# Nanobody substitutions against a Paracoccaceae phage tail assembly protein

The target was a phage tail assembly protein from Paracoccaceae, or possibly one domain of it.

Target sequence: MAQVLLSRPILRGKTEIAALTLREPGAGEMRGLKLFDILQMDVSALIRLIPRISDPGLSEAEVAGLGPADIAKLGVAVVGFFDGAALTGPDTPTT

Starting nanobody (VHH): EVQLVESGGGVVQPGGSLRLSCVASRIDHKLSLVAWYRQTPGNQRDWLATIILSILKTYADSVKGRFTVSRDNAKNTVYLQMNSLRPEDTALYYCRDELSDYWGQGTLVTVSS

Predicted structure:
């Protein structure tokens, strides 16, 4: 997981969301998205992915309304989930 | 609650080297954007270096060419390699998760002449 402190809180009426927790996405949560786009921090891919892995859950409209610093932070957090898996290669084979 | 934990501090002579490590207290906490700072008594914390993922590294002018930040993704660990140490590098060294603003407790580096 990754915790992200927003520079500009998201407003929901009288409620403010100032921080998010993102979980590592499963393959099902990335369905319809290209991994290459996610790894390049394609903003359209992030807007679709982040709502499915955030706590509190966000809408695509809320993610689309983020400022550049906040969407960049979330992009770094998302790509960070791939670094360990991609660089470590396969685990010890199962027998 | 997540905290960062620094290690690798110690006493070293001028011209020596140390490698500091930074890990998260929870095994599931990904360290993707980490910075190193140092602090001397009575002063604010000075930024030293930042690493984004494993690829983008930036340094303060005071340590450029002597300090190197790196990341081991398999261990979820960030390192600060400190070479050519000087007495003015004596300080308490901290890592910080720049995504969440979590700090470590610090590790002491003493460079004695």
């Amino acid at each position: 997981m990754a915790q992200v402190l927003l520079s500009r809180p998201i407003l929901r009426g009288k409620t403010e969301i100032a921080a998010l927790t993102l979980r590592e996405p499963g393959a099902g949560e990335m369905r319809g998205l290209k991994l290459f786009d996610i790894l390049q921090m394609d903003v359209s891919a992030l807007i679709r992915l982040i709502p499915r892995i955030s706590d509190p859950g966000l809408s695509e409209a809320e993610v689309a309304g983020l400022g550049p610093a906040d969407i960049a932070k979330l992009g770094v957090a998302v790509v960070g989930f791939f670094d360990g898996a991609a660089l470590t290669g396969p685990d010890t084979p199962t027998t | 609650e997540v905290q960062l934990v620094e290690s690798g501090g110690g006493v070293v002579q001028p011209g020596g080297s140390l490698r500091l490590s930074c890990v998260a207290s929870r095994i599931d906490h990904k360290l993707s954007l980490v910075a190193w700072y140092r602090q001397t008594p009575g002063n604010q914390r000075d930024w030293l270096a930042t690493i984004i993922l494993s690829i983008l590294k930036t340094y303060a002018d005071s340590v450029k060419g002597r300090f190197t930040v790196s990341r081991d993704n398999a261990k979820n660990t960030v390192y600060l390699q400190m070479n050519s140490l000087r007495p003015e590098d004596t300080a308490l060294y901290y890592c910080r998760d720049e995504l969440s603003d979590y700090w470590g407790q610090g590790t002491l580096v003493t460079v004695s002449s």

The site combined the target's N-terminal strand, Met1 to Leu5, with a helical face from Lys73 to Phe81 and the nearby loop residue Asp83. The nanobody's CDR1 and CDR3 reached both strand and helix, CDR2 rested on the helix, and framework Asn73 lay against target Asp83. Residues are numbered sequentially along each chain, with no antibody scheme.

All structures and outcomes here were predicted by a model, and none was measured. Each trial introduced substitutions into the nanobody and was compared with the parent, the best design up to that point.

## The CDR loops along the strand and helix

Trial 1 made Asp28Leu and His29Lys in CDR1 and ranked worse than the starting design. In the parent, Asp28 formed a backbone hydrogen bond with target Met1, and His29 grazed target Met1 and Gln3. The variant could not be placed reliably, so its contacts were unknown.

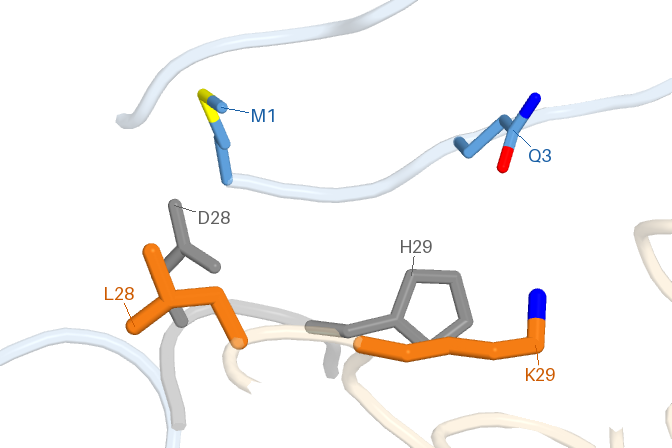
His29Lys and Asp28Leu near target Met1 and Gln3, with old side chains gray, new ones orange and target residues blue. These views use one predicted model apiece and draw its polar contacts as dashes; the description keeps to bonds found in a majority of the models.

Trial 2, Lys30Thr with Asp101Phe, was expected to reduce affinity. Lys30 had bonded to target Met1 through its backbone and leaned on target Phe81, while Asp101 lay against target Leu5. No dependable pose emerged. Threonine may have been too short to reach the aromatic ring, although the two substitutions were not separated.

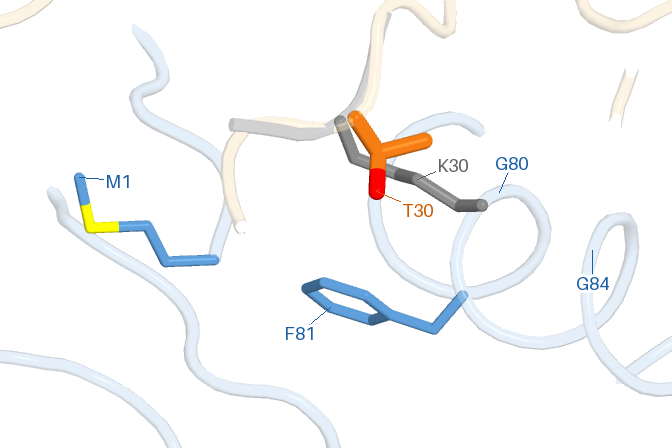
Lys30Thr near target Met1, Gly80, Phe81 and Gly84, with the designs superposed.

Glu98Ile and Leu99Tyr, both in CDR3, ranked worse in trial 3. Glu98 had only brushed target Lys73, but Leu99 joined both halves of the site: its backbone bonded to target Leu5, and it nestled against target Lys73 and Ala77. The new pose was uncertain; a tyrosine ring might have fitted that junction poorly.

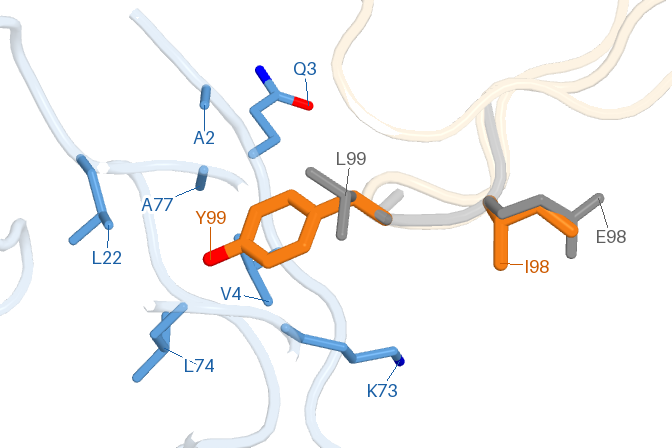
Leu99Tyr and Glu98Ile near target Val4, Lys73 and Ala77, with the designs superposed.

Trial 4 combined Lys30Thr, Ser32Leu, Leu33Phe and Tyr102Phe, and affinity was expected to fall. Ser32 and Leu33 had skimmed the helix at target Val76, so both gained bulk beside it. Phenylalanine lacked the hydroxyl that Tyr102 may have used to bond to target Gln3, and the long Lys30 side chain was again gone. Without a trustworthy pose, these effects could not be untangled.

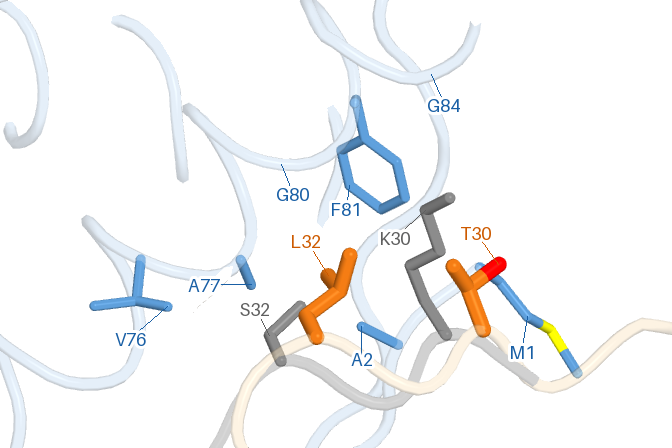
Lys30Thr and Ser32Leu near target Met1, Val76, Gly80 and Phe81.

With Ser32Tyr and Glu98Phe, trial 5 ranked worse. Both put aromatic rings where the parent had made only glancing contact, Ser32 with target Val76 and Gly80, and Glu98 with target Lys73. The model found no convincing arrangement, a reminder that light contact need not mean spare room.

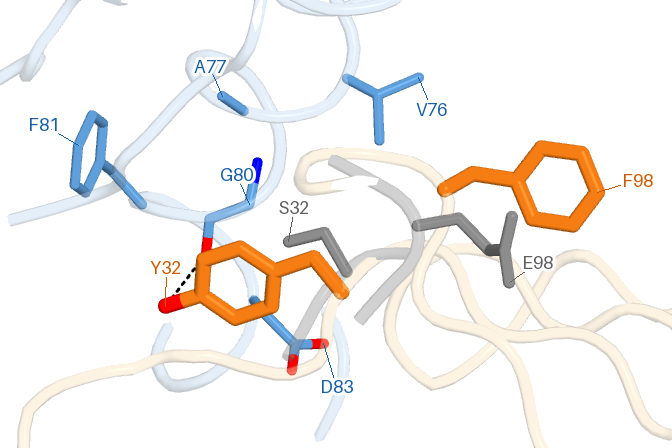
Ser32Tyr and Glu98Phe near target Val76, Ala77, Gly80 and Phe81.

Trial 6 introduced Arg26Val, Ile52Trp, Ser100Leu and Tyr102Leu, which together were expected to reduce affinity. Arg26 had grazed target Met1, Ile52 had rested on target Val76, and Ser100 and Tyr102 had both met target Gln3. The variant's placement was unresolved. Leucine side chains cannot hydrogen-bond to glutamine, and tryptophan may have crowded the helix.

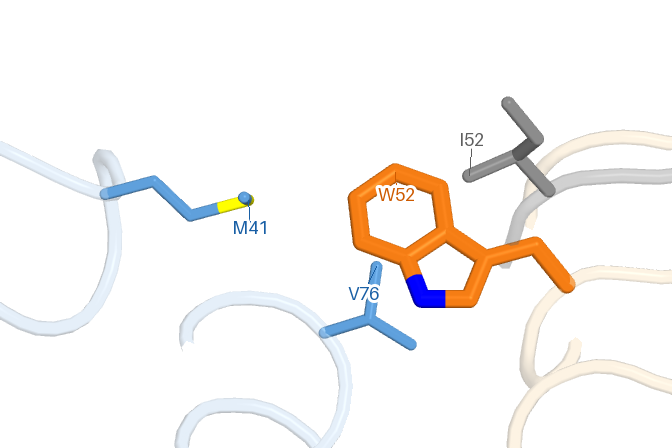
Ile52Trp near target Met41 and Val76.

Trial 7 paired Asp28Glu with His29Tyr and was expected to enhance affinity. Glu28 kept the backbone bond to target Met1 and now also lay against that residue. Where histidine had made only light contact, Tyr29 spread across target Met1, Ala2 and Gln3 and hydrogen-bonded to the Gln3 backbone. A broad ring with a polar tip plausibly suited this exposed strand, though Glu28 may have contributed. Both substitutions entered the parent.

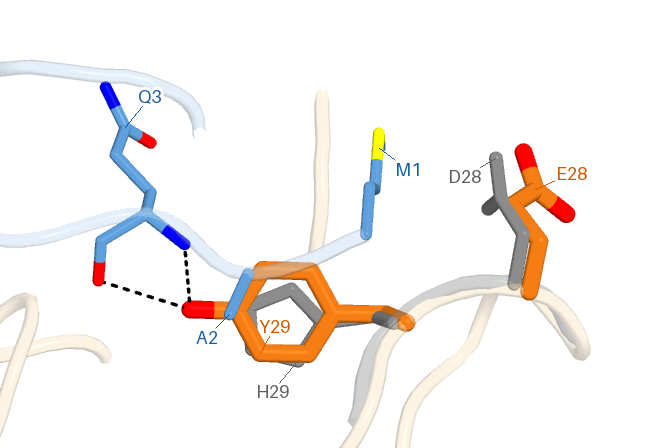
His29Tyr and Asp28Glu beside target Met1, Ala2 and Gln3, with the designs superposed.

Ser32Asn and Ser100Pro ranked far worse than this new parent in trial 8. Ser32 had skimmed target Val76, Ala77 and Gly80, and Ser100 had pressed against target Gln3. No reliable complex was obtained. Proline lacks a backbone NH and restricts the chain's shape, which may have disturbed CDR3 along the strand.

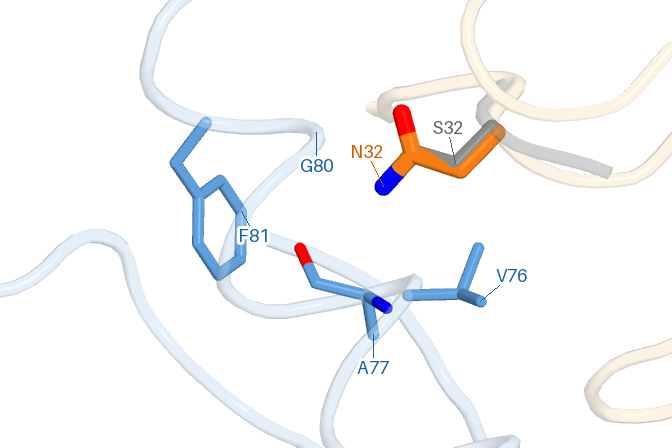
Ser32Asn near target Val76, Ala77, Gly80 and Phe81, with the designs superposed.

In trial 9, Glu28Trp, Ser32Leu, Ile55Gly and Leu99Met were expected to reduce affinity sharply. They altered Glu28 at target Met1, Ser32 beside the helix, Leu99 between strand and helix, and Ile55, which had brushed target Leu87 and Thr92. With so much changed and the pose in doubt, no single cause stood out.

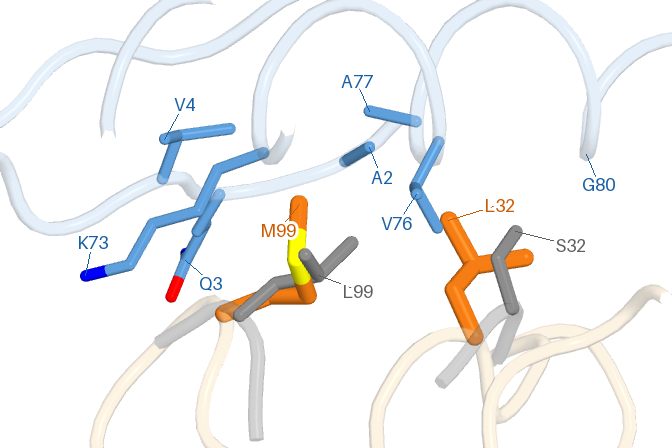
Leu99Met and Ser32Leu near target Val4, Lys73, Val76, Ala77 and Gly80.

Trial 10, Lys30Arg with Tyr102His, ranked better. Like lysine, Arg30 bonded to the target Met1 backbone and lay on target Gly80 and Phe81, but the salt bridge that Lys30 had made with target Asp83 in this parent was absent. His102 retained the hydrogen bond to target Gln3 while losing tyrosine's packing there. These contacts did not explain the gain. Both substitutions were carried forward.

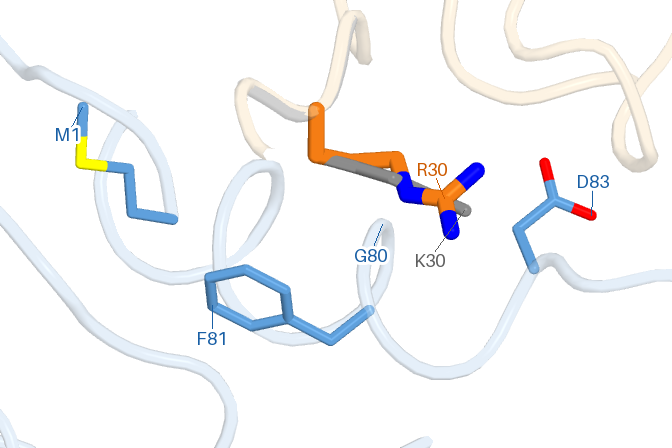
Lys30Arg beside target Met1, Gly80, Phe81 and Asp83, with the designs superposed.

## The strand edge and its neighbors

Trial 11 made Glu28Asp and Tyr29Phe, and ranked far worse. Glu28 had held the backbone bond to target Met1, and Tyr29 had covered the start of the strand. The variant had no well-defined pose. Phenylalanine preserved the ring but not the hydroxyl, the likely partner of the target Gln3 backbone; the shorter residue at 28 could also have mattered.

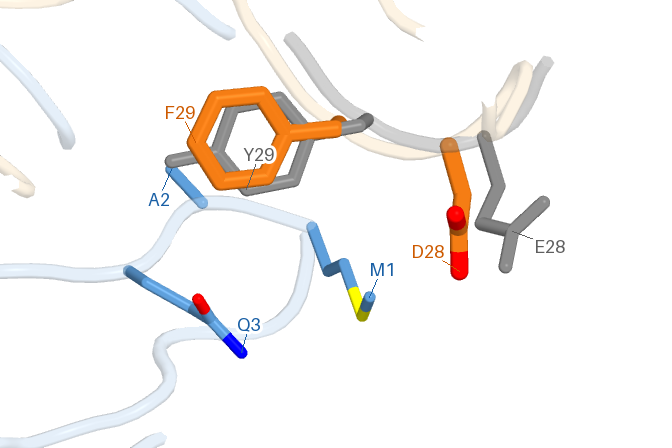
Tyr29Phe and Glu28Asp near target Met1, Ala2 and Gln3, with the designs superposed.

For Tyr29Thr, Arg30Gln, Leu99Val and Ser100Gly in trial 12, a large loss of affinity was expected. The first three shortened residues that had covered the target's strand, Phe81 and Ala77, respectively, while the last removed a side chain next to target Gln3. The model could not settle on a placement, perhaps because several supports shrank at once.

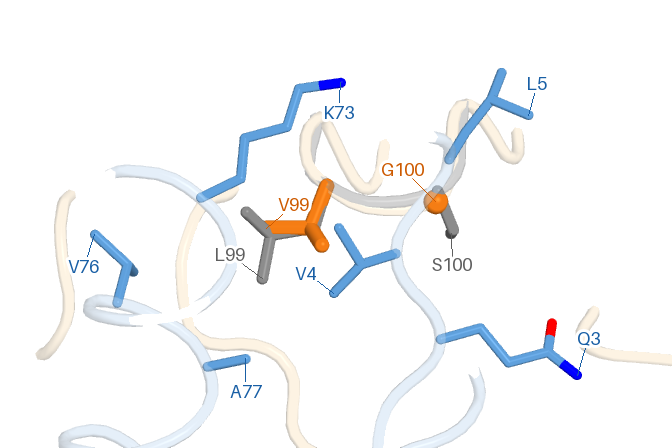
Leu99Val and Ser100Gly near target Gln3, Leu5, Lys73 and Ala77, with the designs superposed.

Trial 13 combined Glu98Asp with Ser100Gly and ranked worse. Gly100 traded serine's packing on target Gln3 for a backbone hydrogen bond to it. Asp98 made no consistent target contact, whereas the longer glutamate had just reached target Lys73. That small loss did not clearly account for the result, but the new bond was evidently no guarantee of a better design.

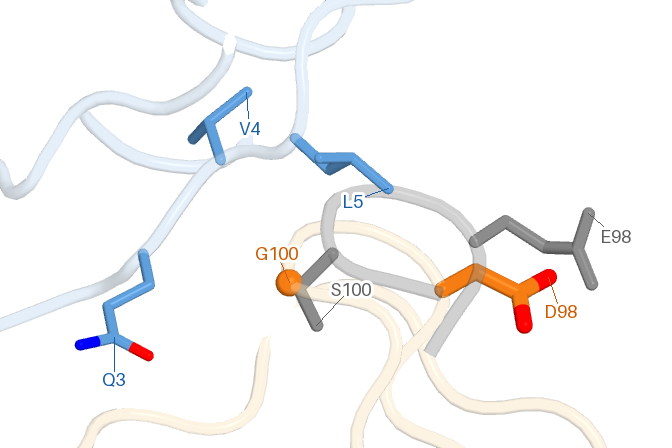
Ser100Gly and Glu98Asp near target Gln3, Val4 and Leu5.

Leu33Ile and Asp97Ser, in trial 14, were expected to reduce affinity greatly. Leu33 had only grazed target Val76, and Asp97 target Gln3, yet the variant could not be positioned with confidence. Such faint contacts left the drop unexplained; these residues may have helped shape the nanobody's own loops.

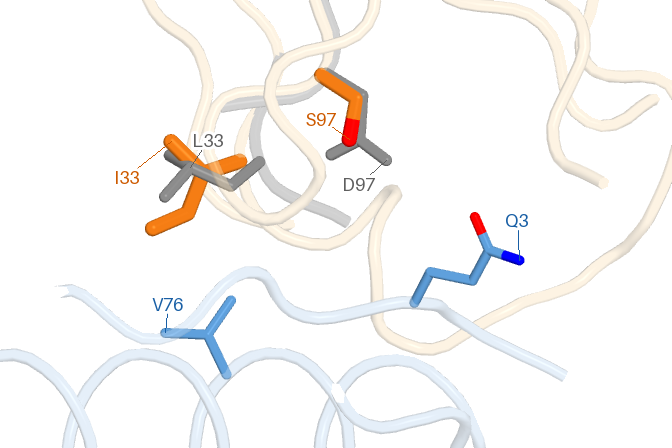
Leu33Ile and Asp97Ser near target Gln3 and Val76, with the designs superposed.

## CDR2 and the contacts around the strand

Trial 15 brought together Leu33Lys, Leu56Arg, Lys57Pro and Ser100Gly, and was expected to enhance affinity. Gly100 again replaced packing on target Gln3 with a backbone bond, and Lys33 brushed target Val76 as leucine had. In CDR2, positions 56 and 57 had lacked consistent contacts; now Arg56 lightly touched the oppositely charged target Asp91, and Pro57 target Pro93. Glycine's flexibility may have helped the backbones pair, but after trial 13 it could not be credited alone. All four joined the parent.

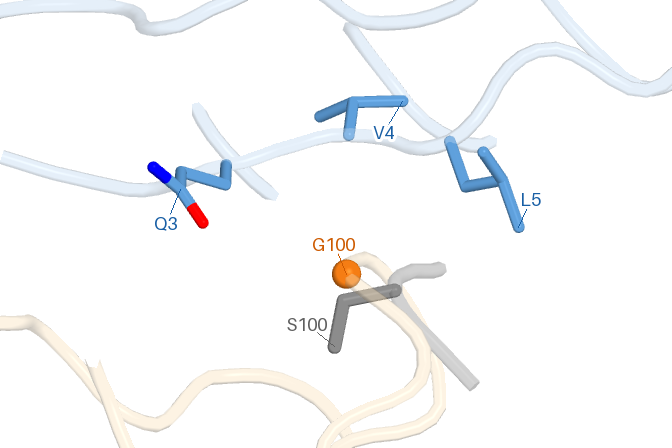
Ser100Gly beside target Gln3, Val4 and Leu5.

Tyr29Asn, Ser54Asn, Arg56Ile and Pro57Tyr ranked far worse in trial 16. They removed the ring from the target's strand, enlarged a serine that had rested on target Thr88, and replaced the residues near target Asp91 and Pro93. No credible pose resulted. Tyr29 had the most contact to lose, though its effect was not isolated.

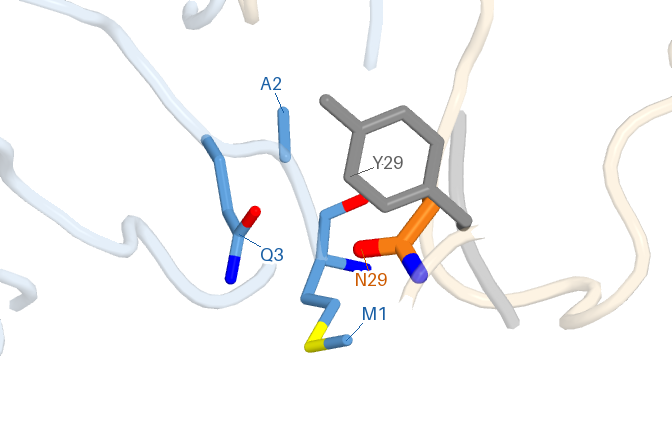
Tyr29Asn near target Met1, Ala2 and Gln3, with the designs superposed.

Trial 17, Tyr29Arg with Arg56Lys, was expected to reduce affinity substantially. Lysine kept the positive charge at a position that had only skimmed target Asp91, which made the loss of Tyr29 the likelier cause. The pose was unreliable, but flexible, charged arginine was presumably a poor replacement for a ring across target Met1, Ala2 and Gln3.

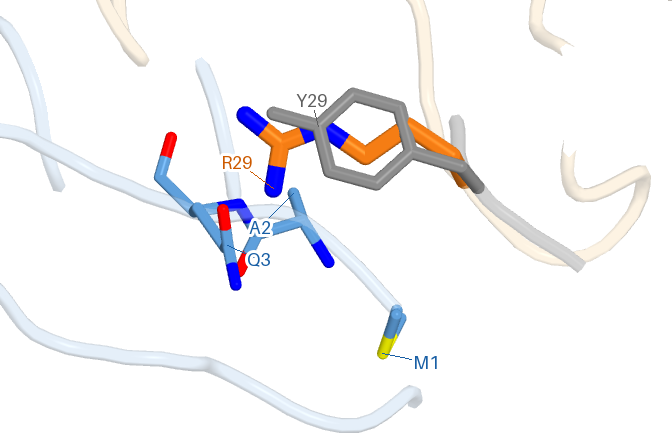
Tyr29Arg near target Met1, Ala2 and Gln3, with the designs superposed.

Trial 18 made Tyr29Phe, Arg30Lys, Ser32Asn and Gly100Ser, and ranked worse. Phe29 lay only on target Gln3 and lost the hydrogen bond. In this parent, Arg30 had formed a salt bridge with target Asp83 and bonded to the target Gly80 backbone. Lys30 kept the bridge and the Met1 and Phe81 contacts, but lost the Gly80 bond and the packing on Gly80 and Asp83. Asn32 touched the helix only loosely, where serine had sat against target Val76, and Ser100 exchanged the backbone bond to target Gln3 for packing. Glu28 gained contact with target Met1, apparently too little to compensate.

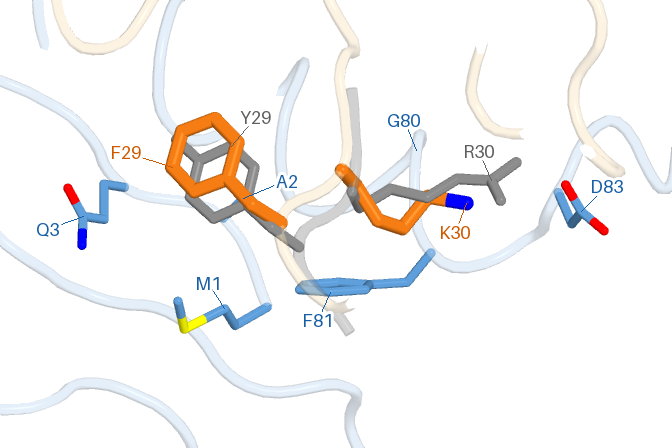
Arg30Lys and Tyr29Phe near target Met1, Gln3, Gly80, Phe81 and Asp83.

## The whole interface

The best design came from trial 15 and carried Asp28Glu, His29Tyr, Lys30Arg, Leu33Lys, Leu56Arg, Lys57Pro, Ser100Gly and Tyr102His. It ranked far better than the start, and its predicted interface was moderately confident.

Final nanobody: EVQLVESGGGVVQPGGSLRLSCVASRIEYRLSKVAWYRQTPGNQRDWLATIILSIRPTYADSVKGRFTVSRDNAKNTVYLQMNSLRPEDTALYYCRDELGDHWGQGTLVTVSS

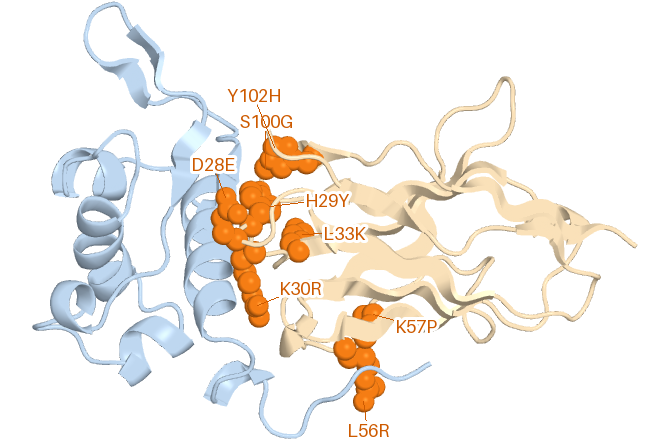
The final complex, with the target pale blue, the nanobody pale orange and side chains that differ from the start as orange spheres.

Every trial changed several residues, so preferences at single positions remained inferences. Along the target's strand, the predictions favored backbone pairing: nanobody Glu28 and Arg30 with target Met1, Gly100 with target Gln3, and Leu99 with target Leu5. They also favored tyrosine at 29, offering a ring to cover the strand and a hydroxyl to bond to it, and a hydrogen-bonding side chain such as histidine at 102 for target Gln3.

On the helix, they favored a long, positive residue at nanobody position 30, with arginine spanning target Gly80, Phe81 and Asp83, and a small serine at 32. Aliphatic Ile52, Leu53 and Leu99 covered the patch around target Val76. Nanobody Ser54, Asn73 and Asp101 completed the interface at target Thr88, Asp83 and Leu5, respectively.

The combinations to avoid, by these predictions, were those that replaced Tyr29, shortened residue 30, enlarged Ser32, altered Glu98 or Leu99, or put proline at 100. Adding hydrophobic bulk across the interface was generally disfavored, and even lightly touching positions such as Asp97 could not be assumed free to change.